# Interface edits in a nanobody against a mycobacterial SCP domain

The target is an SCP domain-containing protein from Mycobacteriaceae, and the sequence may represent only one of its domains. The binding site combines a helix, an adjacent loop and neighboring strands.

Target sequence: MVLAPPAVADSVVVLQDAVASLRSGTSCGPLRYSPVVEQAADIVNKSTSDYLDNNATHVPIADPLPGLKDLGYGGNKAVLLQGAHKNEASAIKGALLQGYNAFPDCSYTDFGASIVRNENTGYNLVSLVLAGG

Starting nanobody (VHH): QVQLQESGGGLVQAGGSLRLSCAASGSISDVVEMGWYRQAPGKQRELLASIFPPFIELYADSVKDRFTISRDNAKNTVYLQINSLKPEDTAVYYCNSKVRVNPTSEEQYWGQGTQVTVSS

Structure prediction before any mutation:
Amino acid sequence: MVLAPPAVADSVVVLQDAVASLRSGTSCGPLRYSPVVEQAADIVNKSTSDYLDNNATHVPIADPLPGLKDLGYGGNKAVLLQGAHKNEASAIKGALLQGYNAFPDCSYTDFGASIVRNENTGYNLVSLVLAGG
Amino acid sequence: QVQLQESGGGLVQAGGSLRLSCAASGSISDVVEMGWYRQAPGKQRELLASIFPPFIELYADSVKDRFTISRDNAKNTVYLQINSLKPEDTAVYYCNSKVRVNPTSEEQYWGQGTQVTVSS
Repeated sequence: MVLAPPAVADSVVVLQDAVASLRSGTSCGPLRYSPVVEQAADIVNKSTSDYLDNNATHVPIADPLPGLKDLGYGGNKAVLLQGAHKNEASAIKGALLQGYNAFPDCSYTDFGASIVRNENTGYNLVSLVLAGG
Repeated sequence: QVQLQESGGGLVQAGGSLRLSCAASGSISDVVEMGWYRQAPGKQRELLASIFPPFIELYADSVKDRFTISRDNAKNTVYLQINSLKPEDTAVYYCNSKVRVNPTSEEQYWGQGTQVTVSS
């Protein structure tokens, strides 16, 4: 069987594996992947991509928590870790490095992520959301 | 309340360069984007460049090869390096910031402007 691997799925798996590895290096329990938290990350990425395409009516979303609560998430704490680069691996690395102080915070228990490429600018946009509380 | 102060303008000969600065003060924790605009006499104000998280830089096509935006987060200052200046670049250059006021809305703040005059 000849199947081309889905590029988006491969990149997200790389990101998820890196999150697990970074968290396992801390004193905290593992972060649980959450589709709800992923939806929040997707919303953030869309807000940034729309801004890049059309100077949308608002700045990109900076705080993921209100959107998480609108999606029904029960926790009261969230952090957005972002990377943007014309090289996808560099965008992923940027988001992970931004989390230097977040991964050791054991109050975060869930995570989700989004990776999209903005075709007009060539930026790969990575939004990684950790949530808990 | 955000206050923006531009500096670095002046008179320069064609082919020259200037570095414009925009220092932000006040309630700066809510500022999510900063940008540079210019307005020549009798023309509409035009966006030149902007910078916002996560370090995305956007440029108008007319200036993308000559202008560079950058930010010094420690000083809350945004810069515009303007190179290979032409007389048609003569204008008042304005700094702008966009500030989130709630999840669905923003306000914009403008500096007073700094004059750039390019002689032939």

All structures and effects on binding are computed, and none has been tested experimentally. Numbering runs sequentially along each chain and follows no antibody scheme.

Initially, the binder's CDR1 meets target Y51 on the helix and V59 in the loop, CDR2 spans the helix and strands, and CDR3 reaches Y51, V59 and P60. Every edit is to the binder, and each mutant is built on and compared with the incumbent, the best design so far.

## 1. I56V+K98M

When I56V+K98M is applied, predicted binding weakens sharply. In the incumbent, I56 in CDR2 packs against target L52, A84 and Y123, while K98 in CDR3 hydrogen-bonds to target Y51. Valine shortens the hydrophobic side chain and methionine removes the hydrogen-bond donor. The mutant cannot be placed reliably on the target, so neither edit can be singled out. The starting design stays.

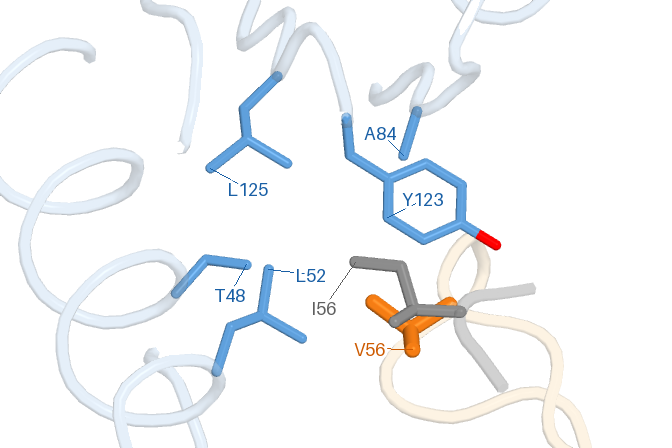
I56V near target T48, L52, A84, Y123 and L125, with the old side chain gray, the new one orange and target residues blue. These views use one predicted model apiece and draw its polar contacts as dashes; the description keeps to bonds found in a majority of the models.

## 2. S105R+E106A

For S105R+E106A, the predicted consequence is a large gain in complex formation. In CDR3, S105 has no stable contact, whereas E106 rests on target V59 and hydrogen-bonds to its backbone. Both replacements only graze V59, but binder T104 now forms a backbone-to-backbone hydrogen bond with it. Binder L58 also gains target Y123, while binder P54 loses target Q82, G83 and A84.

The new backbone pairing may explain the gain, though the edits' separate contributions are unknown. Both are carried forward.

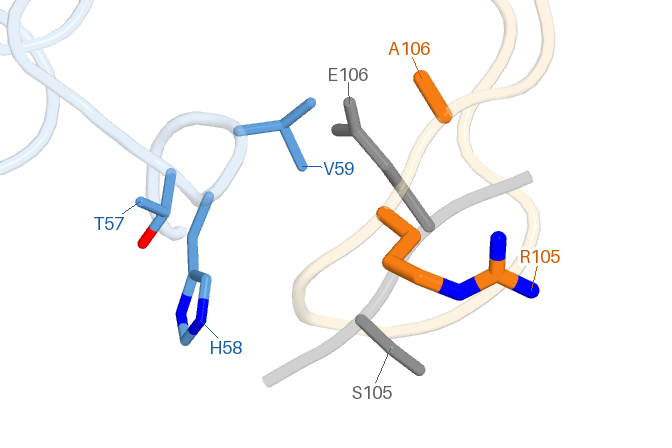
S105R+E106A beside target T57, H58 and V59.

## 3. F55G

The expected outcome of F55G is a gain in binding. F55 in CDR2 makes only marginal contact with target A84 and Y123, and glycine retains a marginal contact with Y123. Meanwhile, binder P54 recovers its packing on target Q82, G83 and A84. Removing the ring and freeing the backbone may let CDR2 settle against this strand. The mutant becomes the incumbent.

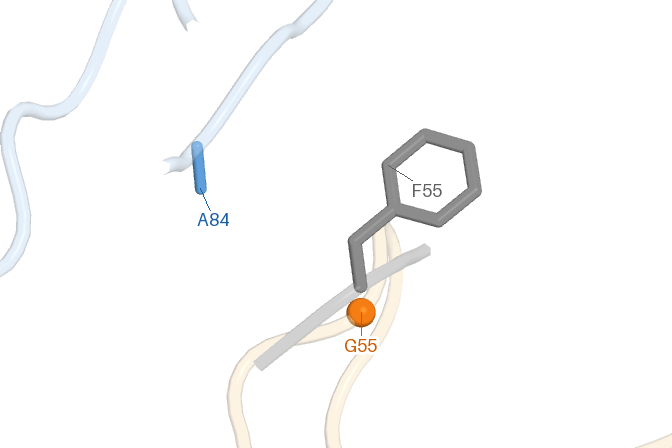
F55G near target A84.

## 4. A106Y

With A106Y, association with the target should weaken greatly. Alanine barely reaches target V59, whereas tyrosine packs against it, as binder R100 now does too. The added contacts do not account for the loss, although a bulky ring may crowd CDR3 where it meets the target loop. A106 is retained.

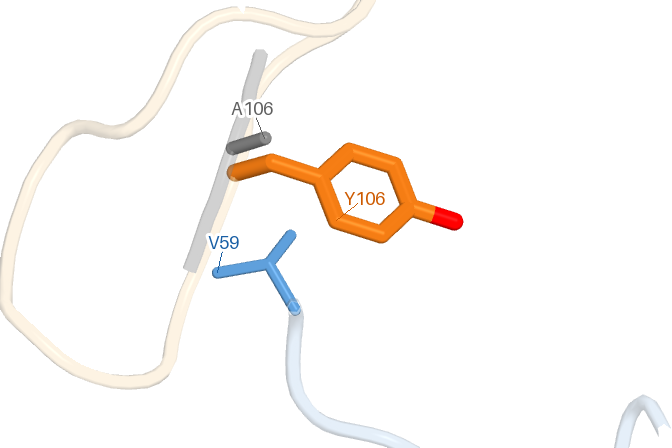
A106Y beside target V59.

## 5. F52Y+R100K

F52Y+R100K carries a large predicted penalty for complex formation. At position 52 in CDR2, either ring packs on target Y51 and L52. In CDR3, R100 hydrogen-bonds to the backbone of target P60, but lysine instead lies against target V59, and binder T104 loses its backbone bond to V59.

Lysine keeps the charge but lacks arginine's reach and forked hydrogen-bonding group. That may matter here, though a cost from the tyrosine hydroxyl cannot be excluded. Neither edit is kept.

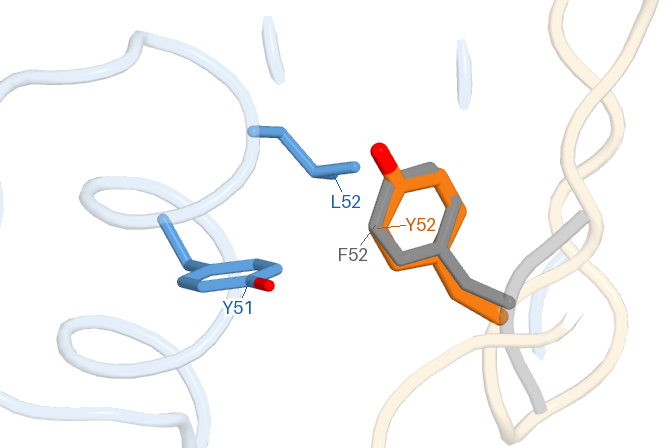
F52Y beside target Y51 and L52.

## 6. I56F

The modeled outcome of I56F is a large loss of binding. Phenylalanine keeps isoleucine's contacts with target L52, A84 and Y123 and adds T48 and L125, but binder V32 loses target Y51. The ring may be too large for this hydrophobic recess between helix and strands, shifting the binder elsewhere. I56 stays.

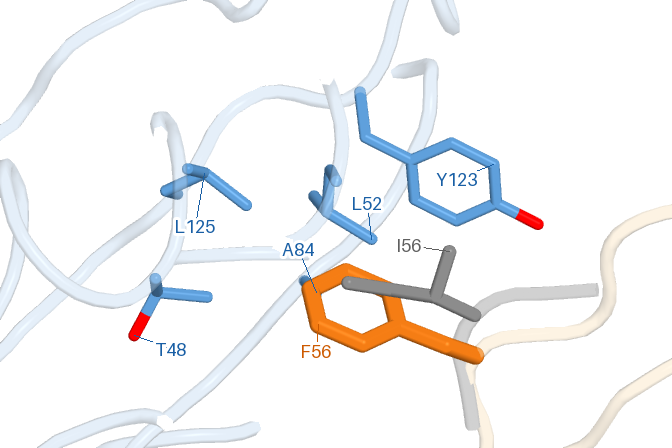
I56F among target T48, L52, A84, Y123 and L125.

## 7. P54L

Once P54L is introduced, binding is predicted to strengthen. Proline in CDR2 packs on target Q82, G83 and A84, and leucine on Q82 and A84 alone. The contacts do not explain the gain; leucine may cover the strand surface better or relax the backbone constraint of proline. P54L joins the incumbent.

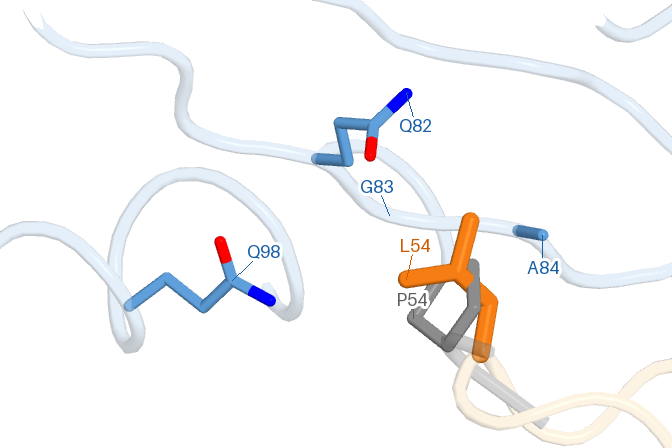
P54L near target Q82, G83, A84 and Q98.

## 8. K98F

For K98F, the computed consequence is a large loss in complex formation. K98 only brushes target Y51 in this incumbent, and phenylalanine does the same, while binder R100 gains packing on target V59. These small differences leave the loss unexplained. Lysine may support the binder's own structure, for example by balancing the charge of its E33. The edit is dropped.

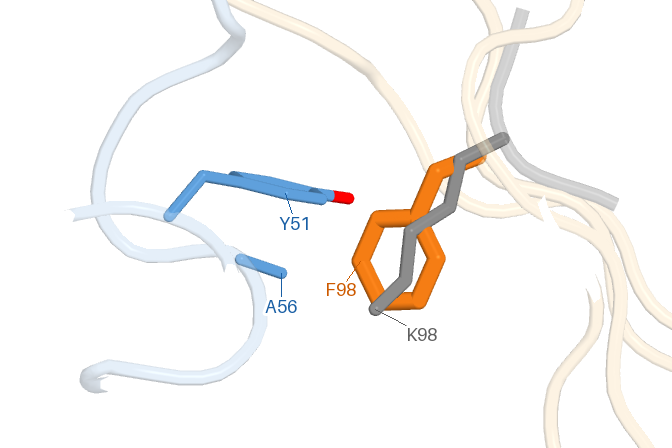
K98F near target Y51 and A56.

## 9. L58D+K98T

The predicted outcome of L58D+K98T is much weaker binding. L58 in CDR2 rests on target T121, and aspartate keeps that contact. Threonine at 98 only skims target Y51 and V59, and binder R100 again packs on V59. Partly burying a carboxylate could be costly, as could losing the lysine, but the two effects cannot be separated. The incumbent is unchanged.

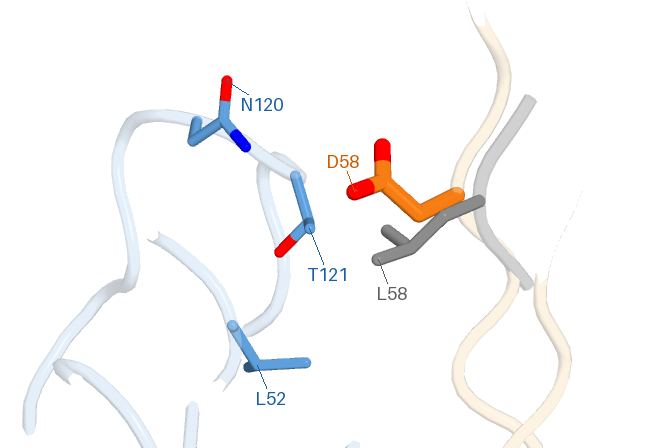
L58D near target L52, N120 and T121.

## 10. I56W+A106P

When I56W+A106P is applied, the modeled interaction weakens sharply. Tryptophan keeps target L52 and A84, loses Y123, adds T48 and hydrogen-bonds to Q82. Proline packs on target V59, which alanine only grazes.

The wider interface rearranges. Binder L54 trades target A84 for L80 and a backbone hydrogen bond to Q98, and binder L58 gains target Y123. Binder F52 loses target L52, and binder T104 loses target H58. As with I56F, excess bulk may displace the binder, though proline could also distort CDR3. Both edits are discarded.

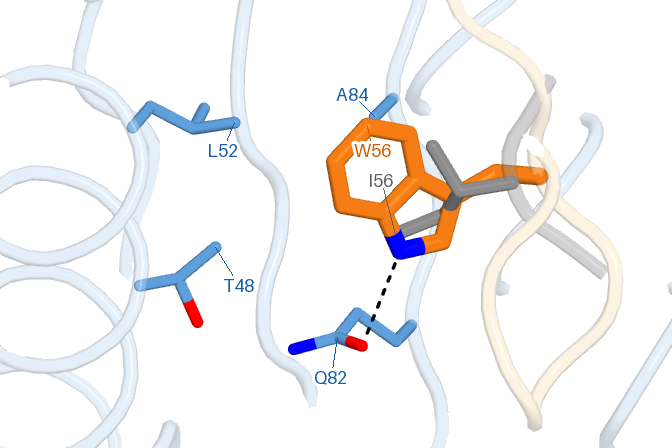
I56W near target T48, L52, Q82 and A84, with the old binder superimposed on the new pose.

## 11. V32F+L58Y

V32F+L58Y has a large adverse effect on predicted complex formation. V32 in CDR1 sits against target Y51 and V59; phenylalanine extends this to P60, and binder E33 gains packing on Y51. Tyrosine at 58 exchanges leucine's packing on target T121 for glancing contacts with N54, N120 and T121. Crowding at 32 and looser packing at 58 are both plausible causes. Neither edit is carried forward.

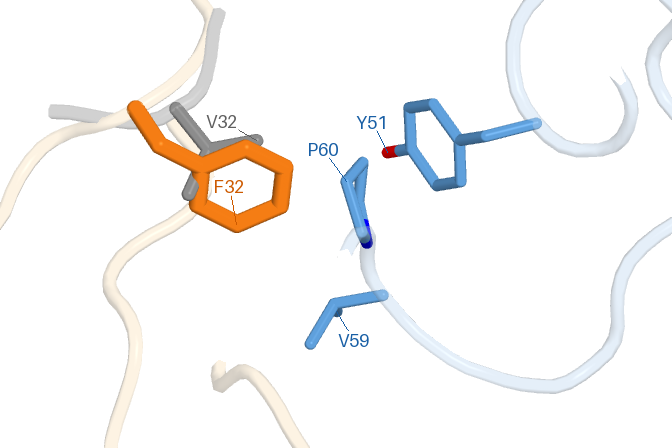
V32F beside target Y51, V59 and P60.

## 12. V32A

The expected outcome of V32A is a loss of binding. Alanine still meets target V59 but no longer reaches Y51. Elsewhere, binder E33 packs on Y51, binder K98 hydrogen-bonds to it, and binder L58 gains target L52. These additions apparently do not replace valine's hydrophobic bridge between the target's helix and loop. V32 remains.

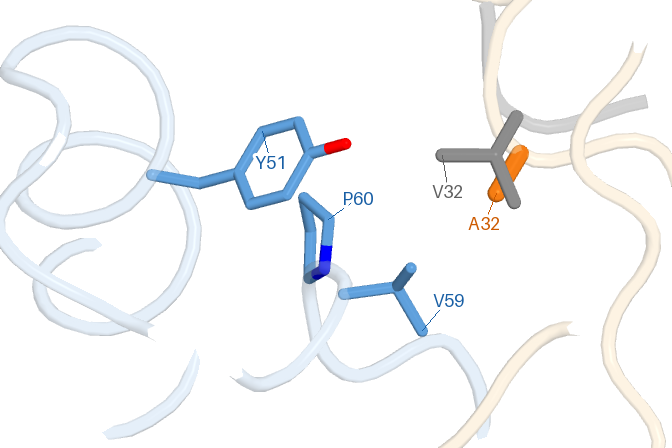
V32A beside target Y51, V59 and P60.

## 13. T104Q

With T104Q, predicted binding should remain about the same. Both residues pack on target H58 and form the backbone-to-backbone hydrogen bond with target V59. That bond needs no particular side chain, which probably explains why this CDR3 position accepts a longer polar residue. The incumbent keeps T104.

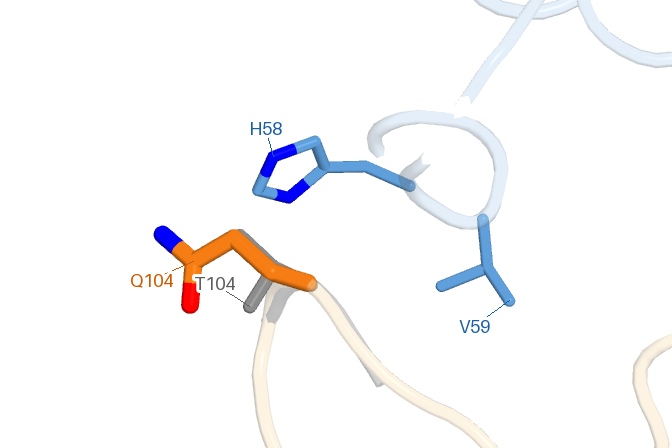
T104Q beside target H58 and V59.

## 14. R100W

For R100W, the modeled consequence is a large loss in complex formation. Tryptophan gives up arginine's hydrogen bond to the backbone of target P60, instead bonding to target Y51 and packing on Y51, H58 and V59. The backbone pairing with V59 passes from binder T104 to P103. The new contacts seem not to offset the lost bond and the shift in CDR3. R100 stays.

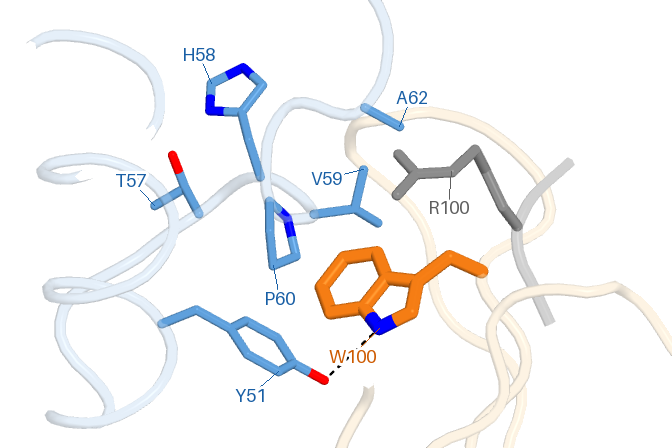
R100W among target Y51, T57, H58, V59, P60 and A62.

## 15. R100D

The computed outcome of R100D is a large loss of binding. Aspartate is short and cannot donate a hydrogen bond to the carbonyl of target P60, and it lies against target V59 instead. Binder T104 loses its backbone bond to V59, and binder V32 loses target Y51. Lysine, tryptophan and aspartate all forfeit both the P60 and T104 bonds, suggesting that arginine holds CDR3 in register. The incumbent stands.

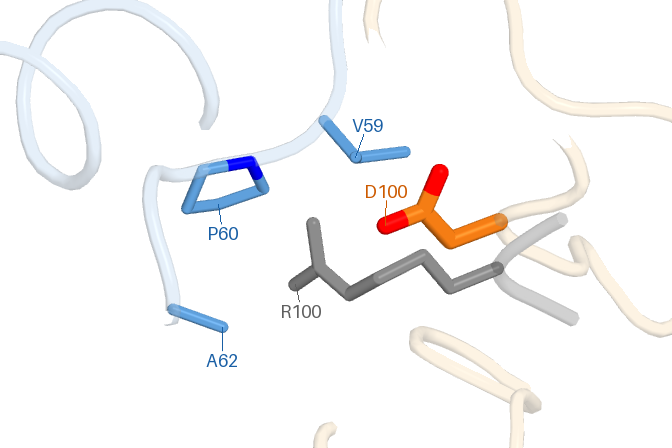
R100D near target V59, P60 and A62.

## The final design and what the target favors

The best design carries P54L+F55G+S105R+E106A and is predicted to bind far better than the start, with a confidently modeled interface.

Final nanobody: QVQLQESGGGLVQAGGSLRLSCAASGSISDVVEMGWYRQAPGKQRELLASIFPLGIELYADSVKDRFTISRDNAKNTVYLQINSLKPEDTAVYYCNSKVRVNPTRAEQYWGQGTQVTVSS

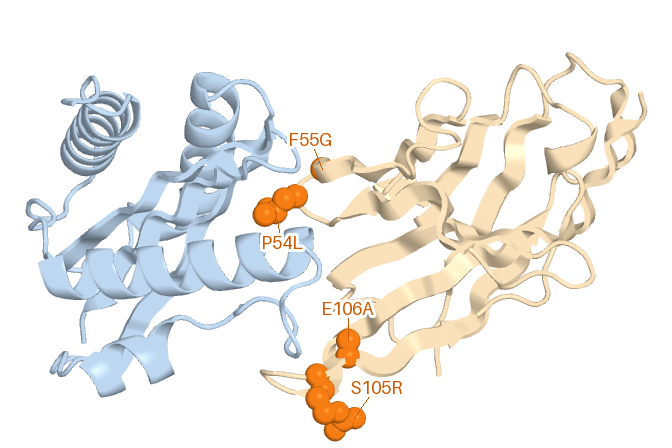
The final complex, with the target pale blue, the binder pale orange and side chains that differ from the start shown as orange spheres.

Along the helix and strands, the predictions favor closely fitted hydrophobic side chains. Binder V32 bridges target Y51 and V59, F52 covers Y51 and L52, L54 lies on Q82 and A84, and I56 fits among L52, A84 and Y123. Binder L58 rests on target T121, and glycine is preferred to phenylalanine at 55. Hydrogen bonds from binder E33 to target Y51 and from the backbone of binder E57 to target Y123 complete this face, though neither position is varied.

At the target loop, the predictions favor hydrogen bonds to the backbone: arginine at binder position 100 for P60, and the main chain at 104 for V59, with threonine or glutamine about equally suitable. R105 and A106 are favored as a pair, and lysine is best kept at 98 despite its slight direct contact.

The predictions argue against aromatic bulk at 56, 98 or 106, shrinking V32 and replacing R100. Evidence against changing F52 or L58, or enlarging V32, comes only from paired edits. Throughout, added contacts are a poor guide to predicted binding, and preserving the existing fit appears to matter more.